# Substitutions in a nanobody against a DUF6894 protein

The target is a DUF6894 domain-containing protein from Alphaproteobacteria.

Target sequence: MPRYYFRLTDGKQVFNNHKGIDLAGPAAAREDAVAFARSLAQGAVMPGFNWSGWLVSITDEHGRQVDEVPIDAVG

Starting nanobody, numbered sequentially: QVQLVETGGGLVQAGGSLRLSCAASGSIEDFLVVGWFRQAPGKEREFVATIASEGDVTYYADSVKGRFTISRDNGKNMVYLQMHSLKPEDTAIYYCAAFDYLFSSPRAAHRYWGQGTQVTVSS

Modelled complex:
């Protein structure tokens, strides 16, 4: 299975733990990123944090960007 | 499963300082974000400060900027919150938290909380 990496970014700074997960393909990776973005936007994980301008960014094992999910657009 | 244990809370006069410590039972490098939250009586838990598990990225709530400093020691699996210029409105239970997402099976957002340490700031 291809491996995908997920980062949180506001375009200036990045939260990244460099862990990957094996998923069937880009559509599966996007589904996971949307679910994650939704949970962040609802404030359950980091209450009171302002996610405006933040993205969940997906890269593949070759470092290529696969997708991005705006956190404030999924809520 | 990760356990987080906070220490360093107590009673302090306004203008005083405290340093909170959070010991993690697992490697803090395995999380996306670690940080501190607080809950005053009758209020919802609120964000105080976070630090990326890697790199030098930190974020602070506006109410604590310039007064609190978050730091970590990955070798000891410790996260710290240095608090200066404390105010009565800083009175709360302070919780250490670690956050991971999408990296565990089954895939779910996981948030781990400590039991909390009380900080009371008297005027």
């Amino acid at each position: 299975m291809p491996r995908y990496y997920f980062r949180l970014t506001d375009g200036k700074q990045v939260f990244n733990n460099h862990k990957g997960i094996d998923l069937a393909g880009p559509a599966a990776a996007r589904e996971d990123a949307v679910a994650f973005a939704r949970s962040l936007a609802q404030g359950a994980v980091m209450p009171g944090f302002n996610w405006s301008g933040w993205l969940v960014s997906i890269t593949d094992e070759h470092g290529r960007q696969v997708d991005e999910v705006p956190i404030d657009a999924v809520g | 499963q990760v356990q987080l244990v906070e220490t360093g809370g107590g009673l302090v006069q306004a203008g005083g300082s405290l340093r909170l410590s959070c010991a993690a039972s697992g490697s803090i490098e395995d999380f996306l974000v670690v940080g501190w939250f607080r809950q005053a009586p009758g209020k919802e838990r609120e964000f105080v400060a976070t630090i990326a598990s890697e790199g030098d990225v930190t974020y602070y709530a506006d109410s604590v900027k310039g007064r609190f400093t978050i730091s970590r020691d990955n070798g000891k699996n410790m996260v710290y919150l240095q608090m200066h210029s404390l105010k009565p409105e800083d009175t709360a239970i302070y919780y250490c938290a670690a956050f991971d997402y999408l990296f565990s099976s089954p895939r779910a957002a996981h948030r781990y909380w400590g039991q909390g340490t009380q900080v009371t700031v008297s005027s």

All structures and binding effects here are computed, and none is measured.

## 1. Leu32

Incorporating isoleucine in place of Leu32 in CDR1 is predicted to leave affinity about the same. Leucine rests against the target's Leu8, Phe15, Asn16 and Phe36. Isoleucine keeps only Phe36 but adds Asn17, which also hydrogen-bonds to the binder's Asp30 backbone. These shifts may cancel, and the starting design remains the running best.

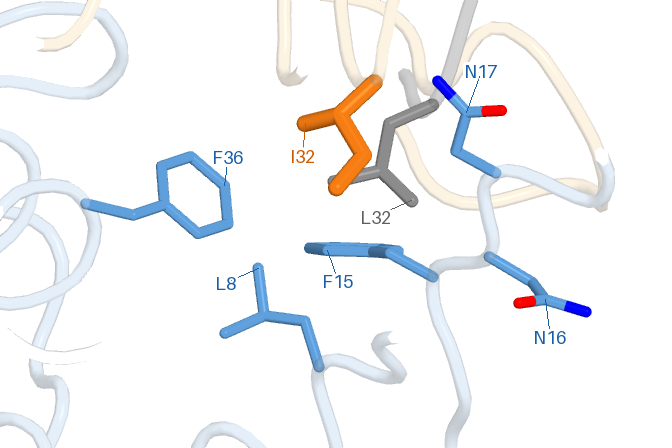
Isoleucine (orange) in place of Leu32 (gray), with target residues in blue, including Leu8, Phe15 and Phe36. In every panel, a dashed line is a polar contact in that particular model; only those that persist from model to model count as bonds in the text.

## 2. Val33 and Phe99

Put simply, with alanine in place of Val33 (CDR1) and leucine in place of Phe99 (CDR3), the binder is expected to stick much as before. Alanine still reaches the target's Phe15, while position 99 trades Val45 for Leu40 and Met46. The binder's Ala109 gains contacts along the target helix, yet the pair brings no net benefit and is dropped.

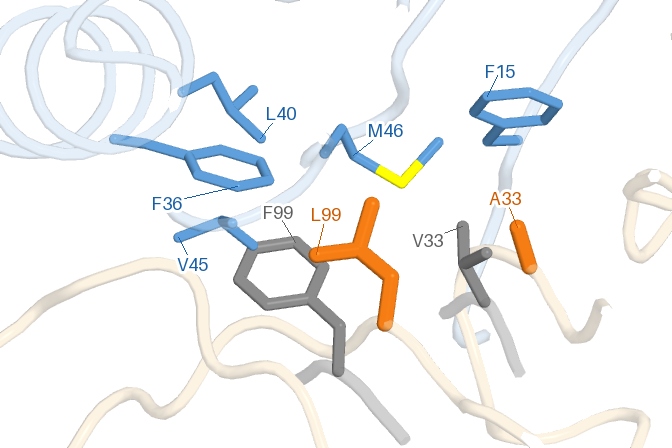
Alanine in place of Val33 and leucine in place of Phe99, with target Phe15, Leu40, Val45 and Met46.

## 3. Arg111

The way I see it, phenylalanine in place of Arg111 in CDR3 is a non-event for predicted binding. A hydrogen bond to the backbone of target Ala44 gives way to nonpolar contact with Val45, apparently an even exchange. Arginine stays.

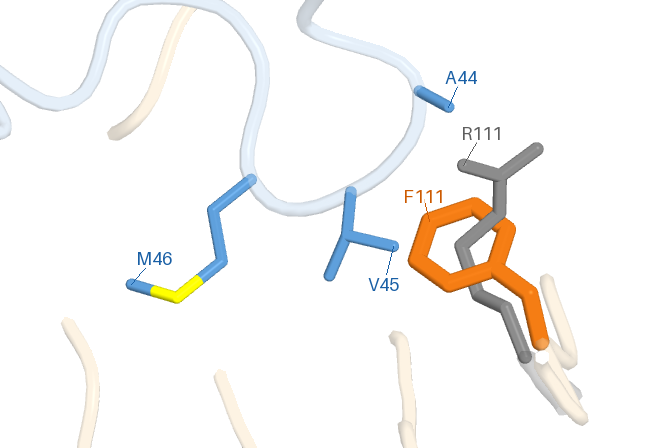
Phenylalanine in place of Arg111, with target Ala44, Val45 and Met46.

## 4. Leu32 and Glu54

Isoleucine in place of Leu32, with alanine in place of Glu54 in CDR2, appears to have little effect on modelled binding. Isoleucine keeps leucine's contacts except target Phe15. Alanine loses glutamate's hydrogen bond and packing with His18 and only grazes Asn16, suggesting that the His18 link is dispensable here. Neither substitution is kept.

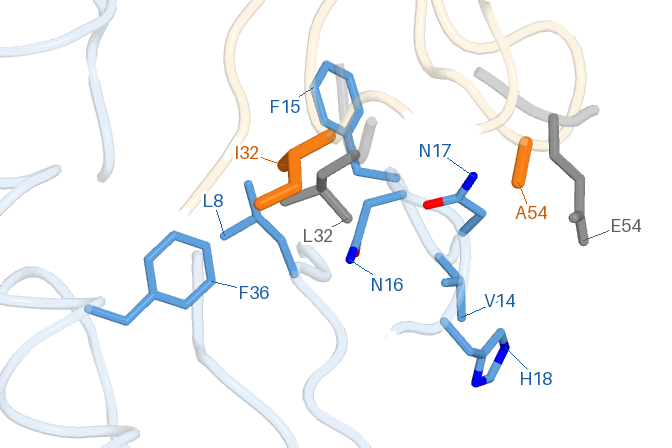
Isoleucine in place of Leu32 and alanine in place of Glu54, with target Phe15, Asn16, His18 and Phe36.

## 5. Tyr59

The computed effect of serine in place of Tyr59 in CDR2, judged against the running best, is neutral. Serine's hydroxyl preserves the hydrogen bond to target Gln13, and contact with Phe49 survives. The ring's lost contacts with Phe15 and Trp54 seem to matter little. Tyrosine remains.

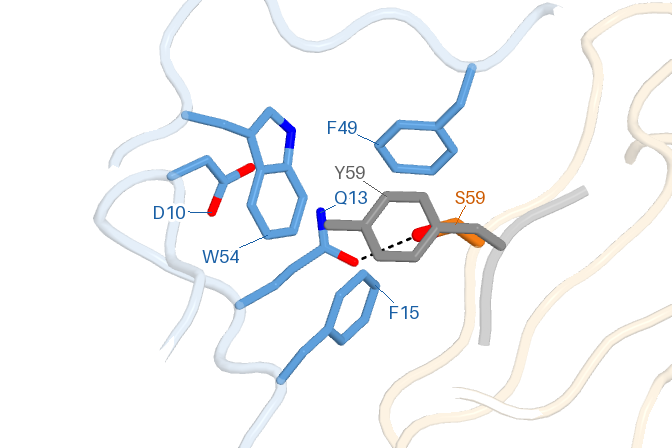
Serine in place of Tyr59, with target Gln13, Phe15, Phe49 and Trp54.

## 6. Asp100

With tyrosine in place of Asp100 in CDR3, the predicted interaction is essentially unaffected. Aspartate hydrogen-bonds to target Asn17 and forms a salt bridge with Lys19, whereas tyrosine finds no lasting partner. The binder's Asp30 takes over the salt bridge, which may cover the loss. The running best is unchanged.

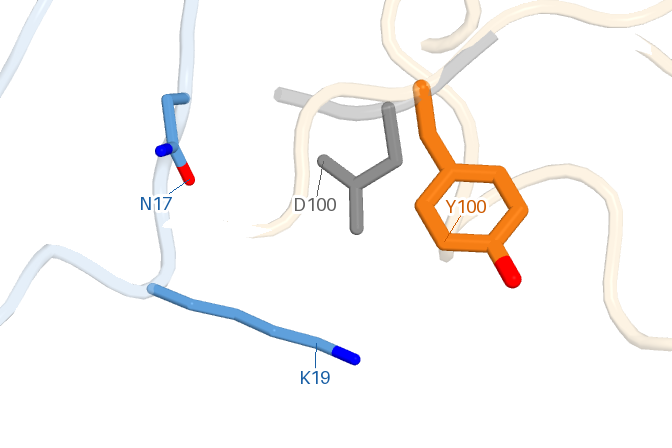
Tyrosine in place of Asp100, with target Asn17 and Lys19.

## 7. Glu29

Incorporating aspartate in place of Glu29 in CDR1 is not expected to alter affinity. Glutamate only brushes target Asn17, and the shorter acid is similarly peripheral to Asn16, Asn17 and His18. The binder's Thr50 picks up Phe15 without evident benefit, and glutamate stays.

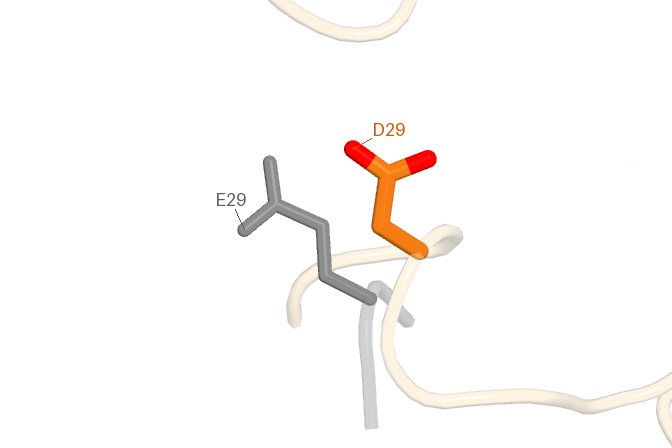
Aspartate in place of Glu29, with no target residue near enough to draw.

## 8. Tyr101

Put simply, isoleucine in place of Tyr101 in CDR3 leaves the modelled grip about as it was. Both side chains lie against target Phe36, so an aliphatic group seems adequate in this design, even though the binder's Phe103 loses contact with Phe6. Tyrosine is retained.

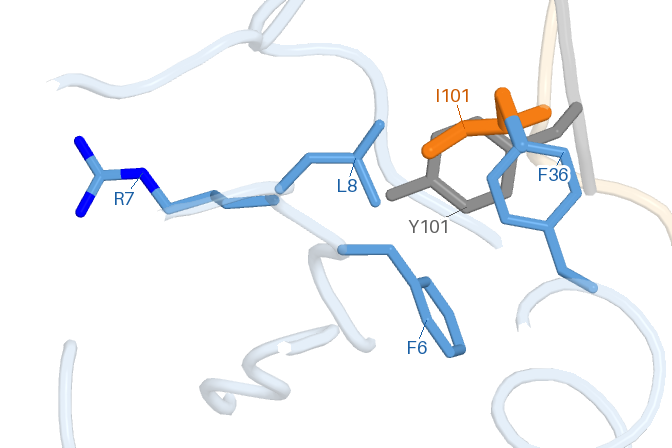
Isoleucine in place of Tyr101, with target Phe6, Leu8 and Phe36.

## 9. Thr50 and Tyr101

The way I see it, lysine in place of Thr50 (CDR2) with phenylalanine in place of Tyr101 is a loss for predicted binding. The original residues touch target Met46 and Phe36, respectively, but the mutant cannot be placed reliably on the target. A long, charged lysine may sit poorly beside methionine, though neither substitution is tested alone. Both are discarded.

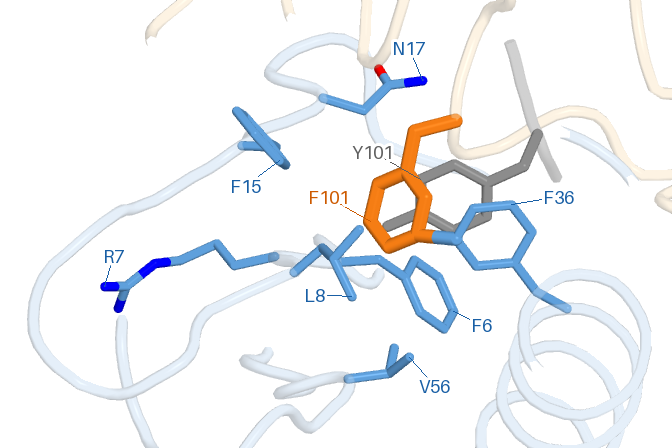
Phenylalanine in place of Tyr101, with target Phe6, Leu8, Phe15 and Phe36.

## 10. Phe99

Isoleucine in place of Phe99 appears to improve computed binding. It keeps phenylalanine's contact with target Val45 and adds Met46, which the binder's Thr50 gives up. Elsewhere in CDR3, Tyr101 hydrogen-bonds to the backbone of target Asp32, Phe103 meets Gly20, and Ala109 meets Phe36.

A compact, branched side chain may fit this nonpolar loop better and let CDR3 settle. Leucine brought no gain in mutant 2, but it missed Val45 and came with another substitution. This mutant becomes the running best.

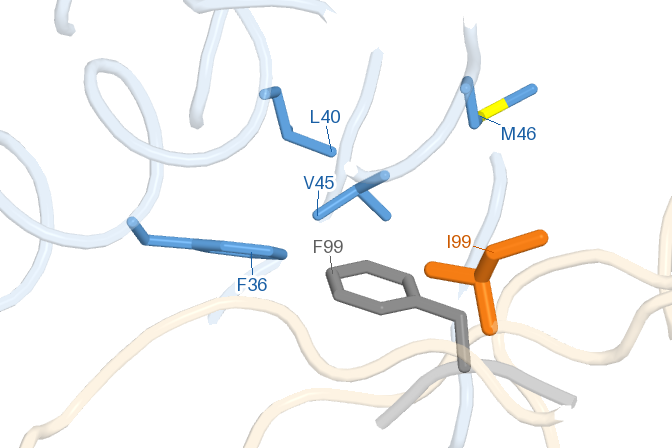
Isoleucine in place of Phe99, with target Phe36, Leu40, Val45 and Met46.

## 11. Leu32 and Val57

The predicted effect of phenylalanine in place of Leu32, together with serine in place of Val57 in CDR2, is an improvement. Phenylalanine keeps target Asn16, Asn17 and Phe36 and trades Phe15 for Phe6, plausibly suiting these aromatic surroundings. Where valine merely rested on Gln13, serine hydrogen-bonds to it and to the Val14 backbone, and also touches Phe15.

The binder's Asp30, Thr58 and Tyr101 gain hydrogen bonds, while its Phe47, Tyr59 and Phe103 lose contacts. The credit cannot be divided, and both substitutions enter the running best.

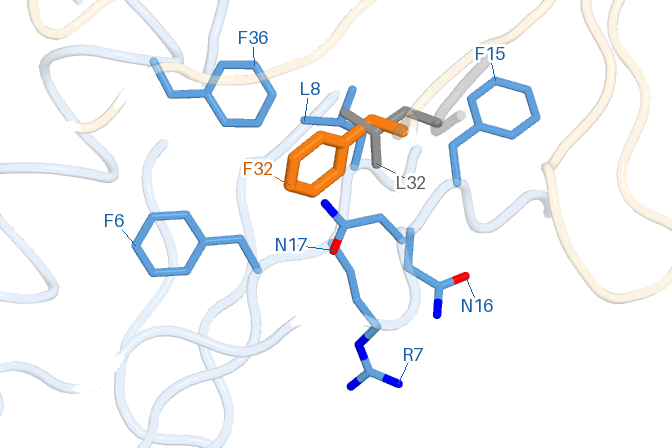
Phenylalanine in place of Leu32, with target Phe6, Phe15, Asn17 and Phe36.

## 12. Ser104

The modelled interaction is about the same with tyrosine in place of Ser104 in CDR3. Neither residue engages the target consistently, so the added ring apparently has nothing to offer. Serine stays.

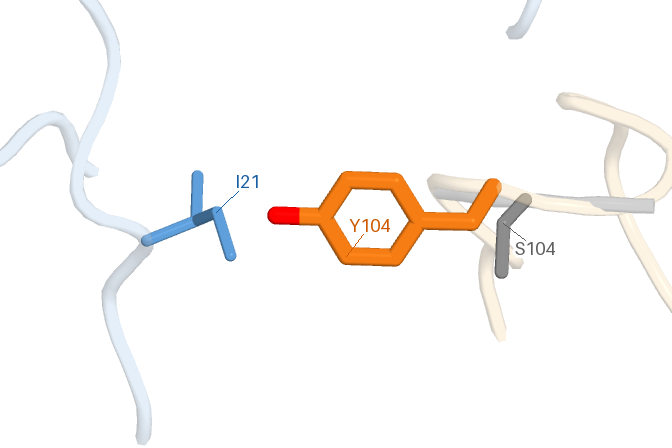
Tyrosine in place of Ser104, with target Ile21.

## 13. Asp30

Incorporating tyrosine in place of Asp30 in CDR1 is predicted to boost affinity. The salt bridge with target Lys19 and a backbone hydrogen bond to Asn17 disappear, and tyrosine instead lies against His18 and Lys19. A broad ring covering those side chains may be worth more than the charge pair.

The binder's Arg107 gains packing on target Asp32, while its Ser57 and Thr58 lose hydrogen bonds to Gln13, and Ser57 leaves Phe15. Tyr30 joins the running best.

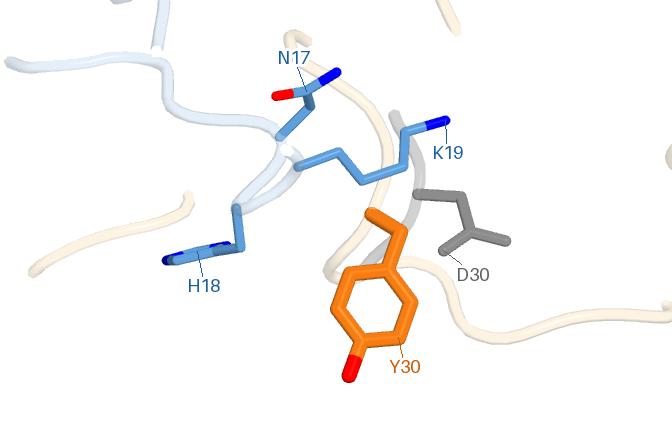
Tyrosine in place of Asp30, with target Asn17, His18 and Lys19.

## 14. Phe31

Put simply, leucine in place of Phe31 in CDR1 is expected to make the binder stick far less tightly. Phenylalanine only skims target Asn16 and Asn17, and leucine skims Asn17, so the contacts do not explain the drop. The ring might support the shape of CDR1 from within. Phenylalanine is kept.

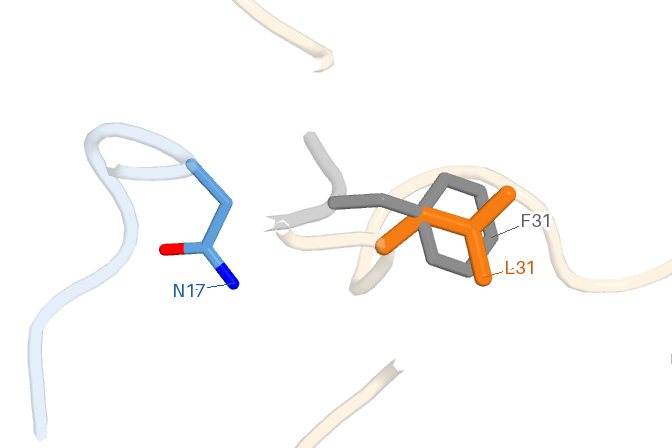
Leucine in place of Phe31, with target Asn17.

## 15. Ser104

The way I see it, tyrosine in place of Ser104, now in the design carrying Tyr30, is a loss for computed binding. Again neither residue holds a target contact, leaving the cause unclear. Mutant 12 was neutral, so tolerance in one design need not transfer to the next. Serine remains.

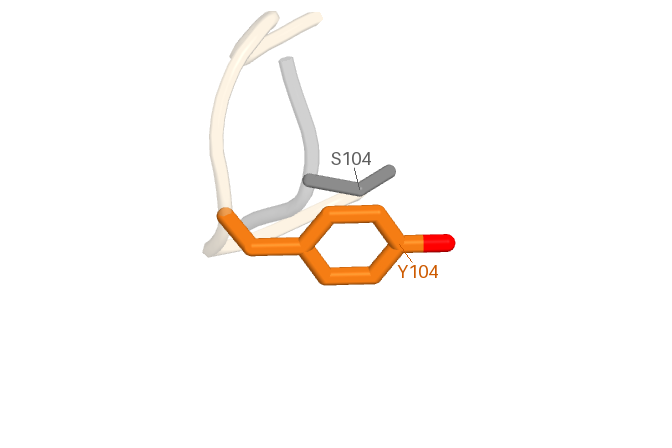
Tyrosine in place of Ser104, with no target residue within drawing range.

## 16. Tyr101 and Leu102

Leucine in place of Tyr101, with arginine in place of Leu102 in CDR3, appears to impair predicted binding. Tyrosine hydrogen-bonds to the backbone and side chain of target Asp32 and rests on Asp32, Ala35 and Phe36. Leucine cannot make those bonds and instead meets Leu8, Phe15 and Phe36. Position 102 goes from no stable contact to just grazing Phe36.

The binder docks differently, and its Phe32 loses target Phe6, Leu8 and Asn16. New contacts from its Ser57, Tyr59 and Phe103 apparently fail to compensate. Either substitution could be responsible, particularly as isoleucine was tolerated at 101 earlier. Both are dropped.

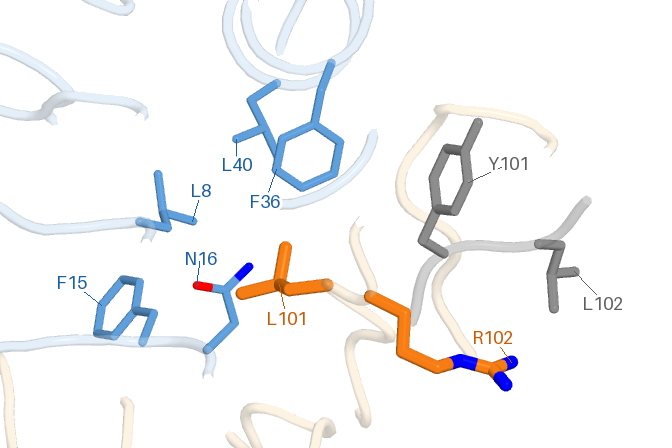
Leucine in place of Tyr101 and arginine in place of Leu102, with the old binder overlaid on the new pose and target Leu8, Phe15 and Phe36.

## 17. Ala108

Judged against the running best, the modelled effect of lysine in place of Ala108 in CDR3 is an improvement. Alanine hardly reaches Ser39 on the target helix, whereas lysine packs against it. No salt bridge appears, so reach may matter more than charge. The binder's Ser57 regains its hydrogen bond to Gln13, while its Phe103 leaves target Asp32. Lysine is carried forward.

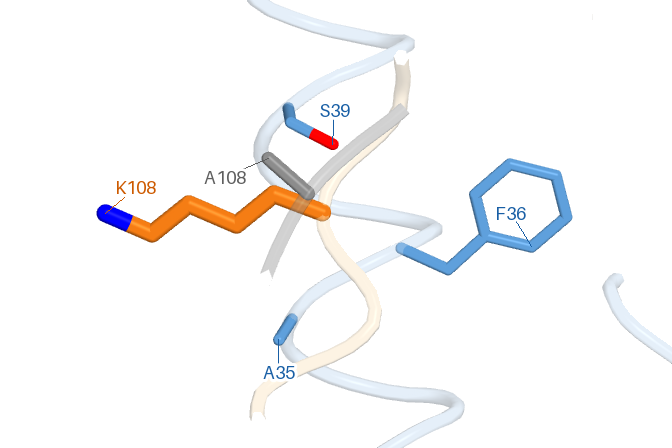
Lysine in place of Ala108, with target Ala35, Phe36 and Ser39.

## What this target wants

The best design is mutant 17, carrying Tyr30, Phe32, Ser57, Ile99 and Lys108. It is predicted to bind far better than the starting nanobody, with moderate confidence in the modelled interface.

Final sequence: QVQLVETGGGLVQAGGSLRLSCAASGSIEYFFVVGWFRQAPGKEREFVATIASEGDSTYYADSVKGRFTISRDNGKNMVYLQMHSLKPEDTAIYYCAAIDYLFSSPRKAHRYWGQGTQVTVSS

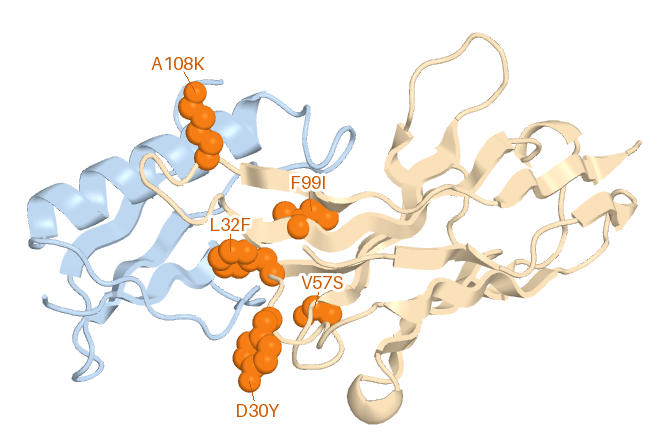
The final complex, with the target pale blue, the binder pale orange and side chains that differ from the start as orange spheres.

The predictions favor covering the target's nonpolar surface. The binder's Phe32 and Tyr101 both meet target Phe6 and Phe36, with Phe32 also reaching Leu8 and Phe15. A branched isoleucine at 99 suits target Val45 and Met46. Tyrosine at 30 against His18 and a long lysine at 108 against Ser39 each help as single substitutions. A small hydroxyl at 57 suits Gln13, though its benefit is seen only together with Phe32.

Polar contacts complete the modelled interface: binder Asp100 pairs with target Lys19, Arg107 with target Asp32, Glu54 with His18, and Arg111 with the Ala44 and Val45 backbone. Positions 54, 100 and 111 tolerate replacement in the starting design, so they may be flexible choices.

The predictions argue most strongly against leucine at 31, despite that position's scant target contact. They also disfavor tyrosine at 104 once Tyr30 is present, Lys50 combined with Phe101, and Leu101 combined with Arg102.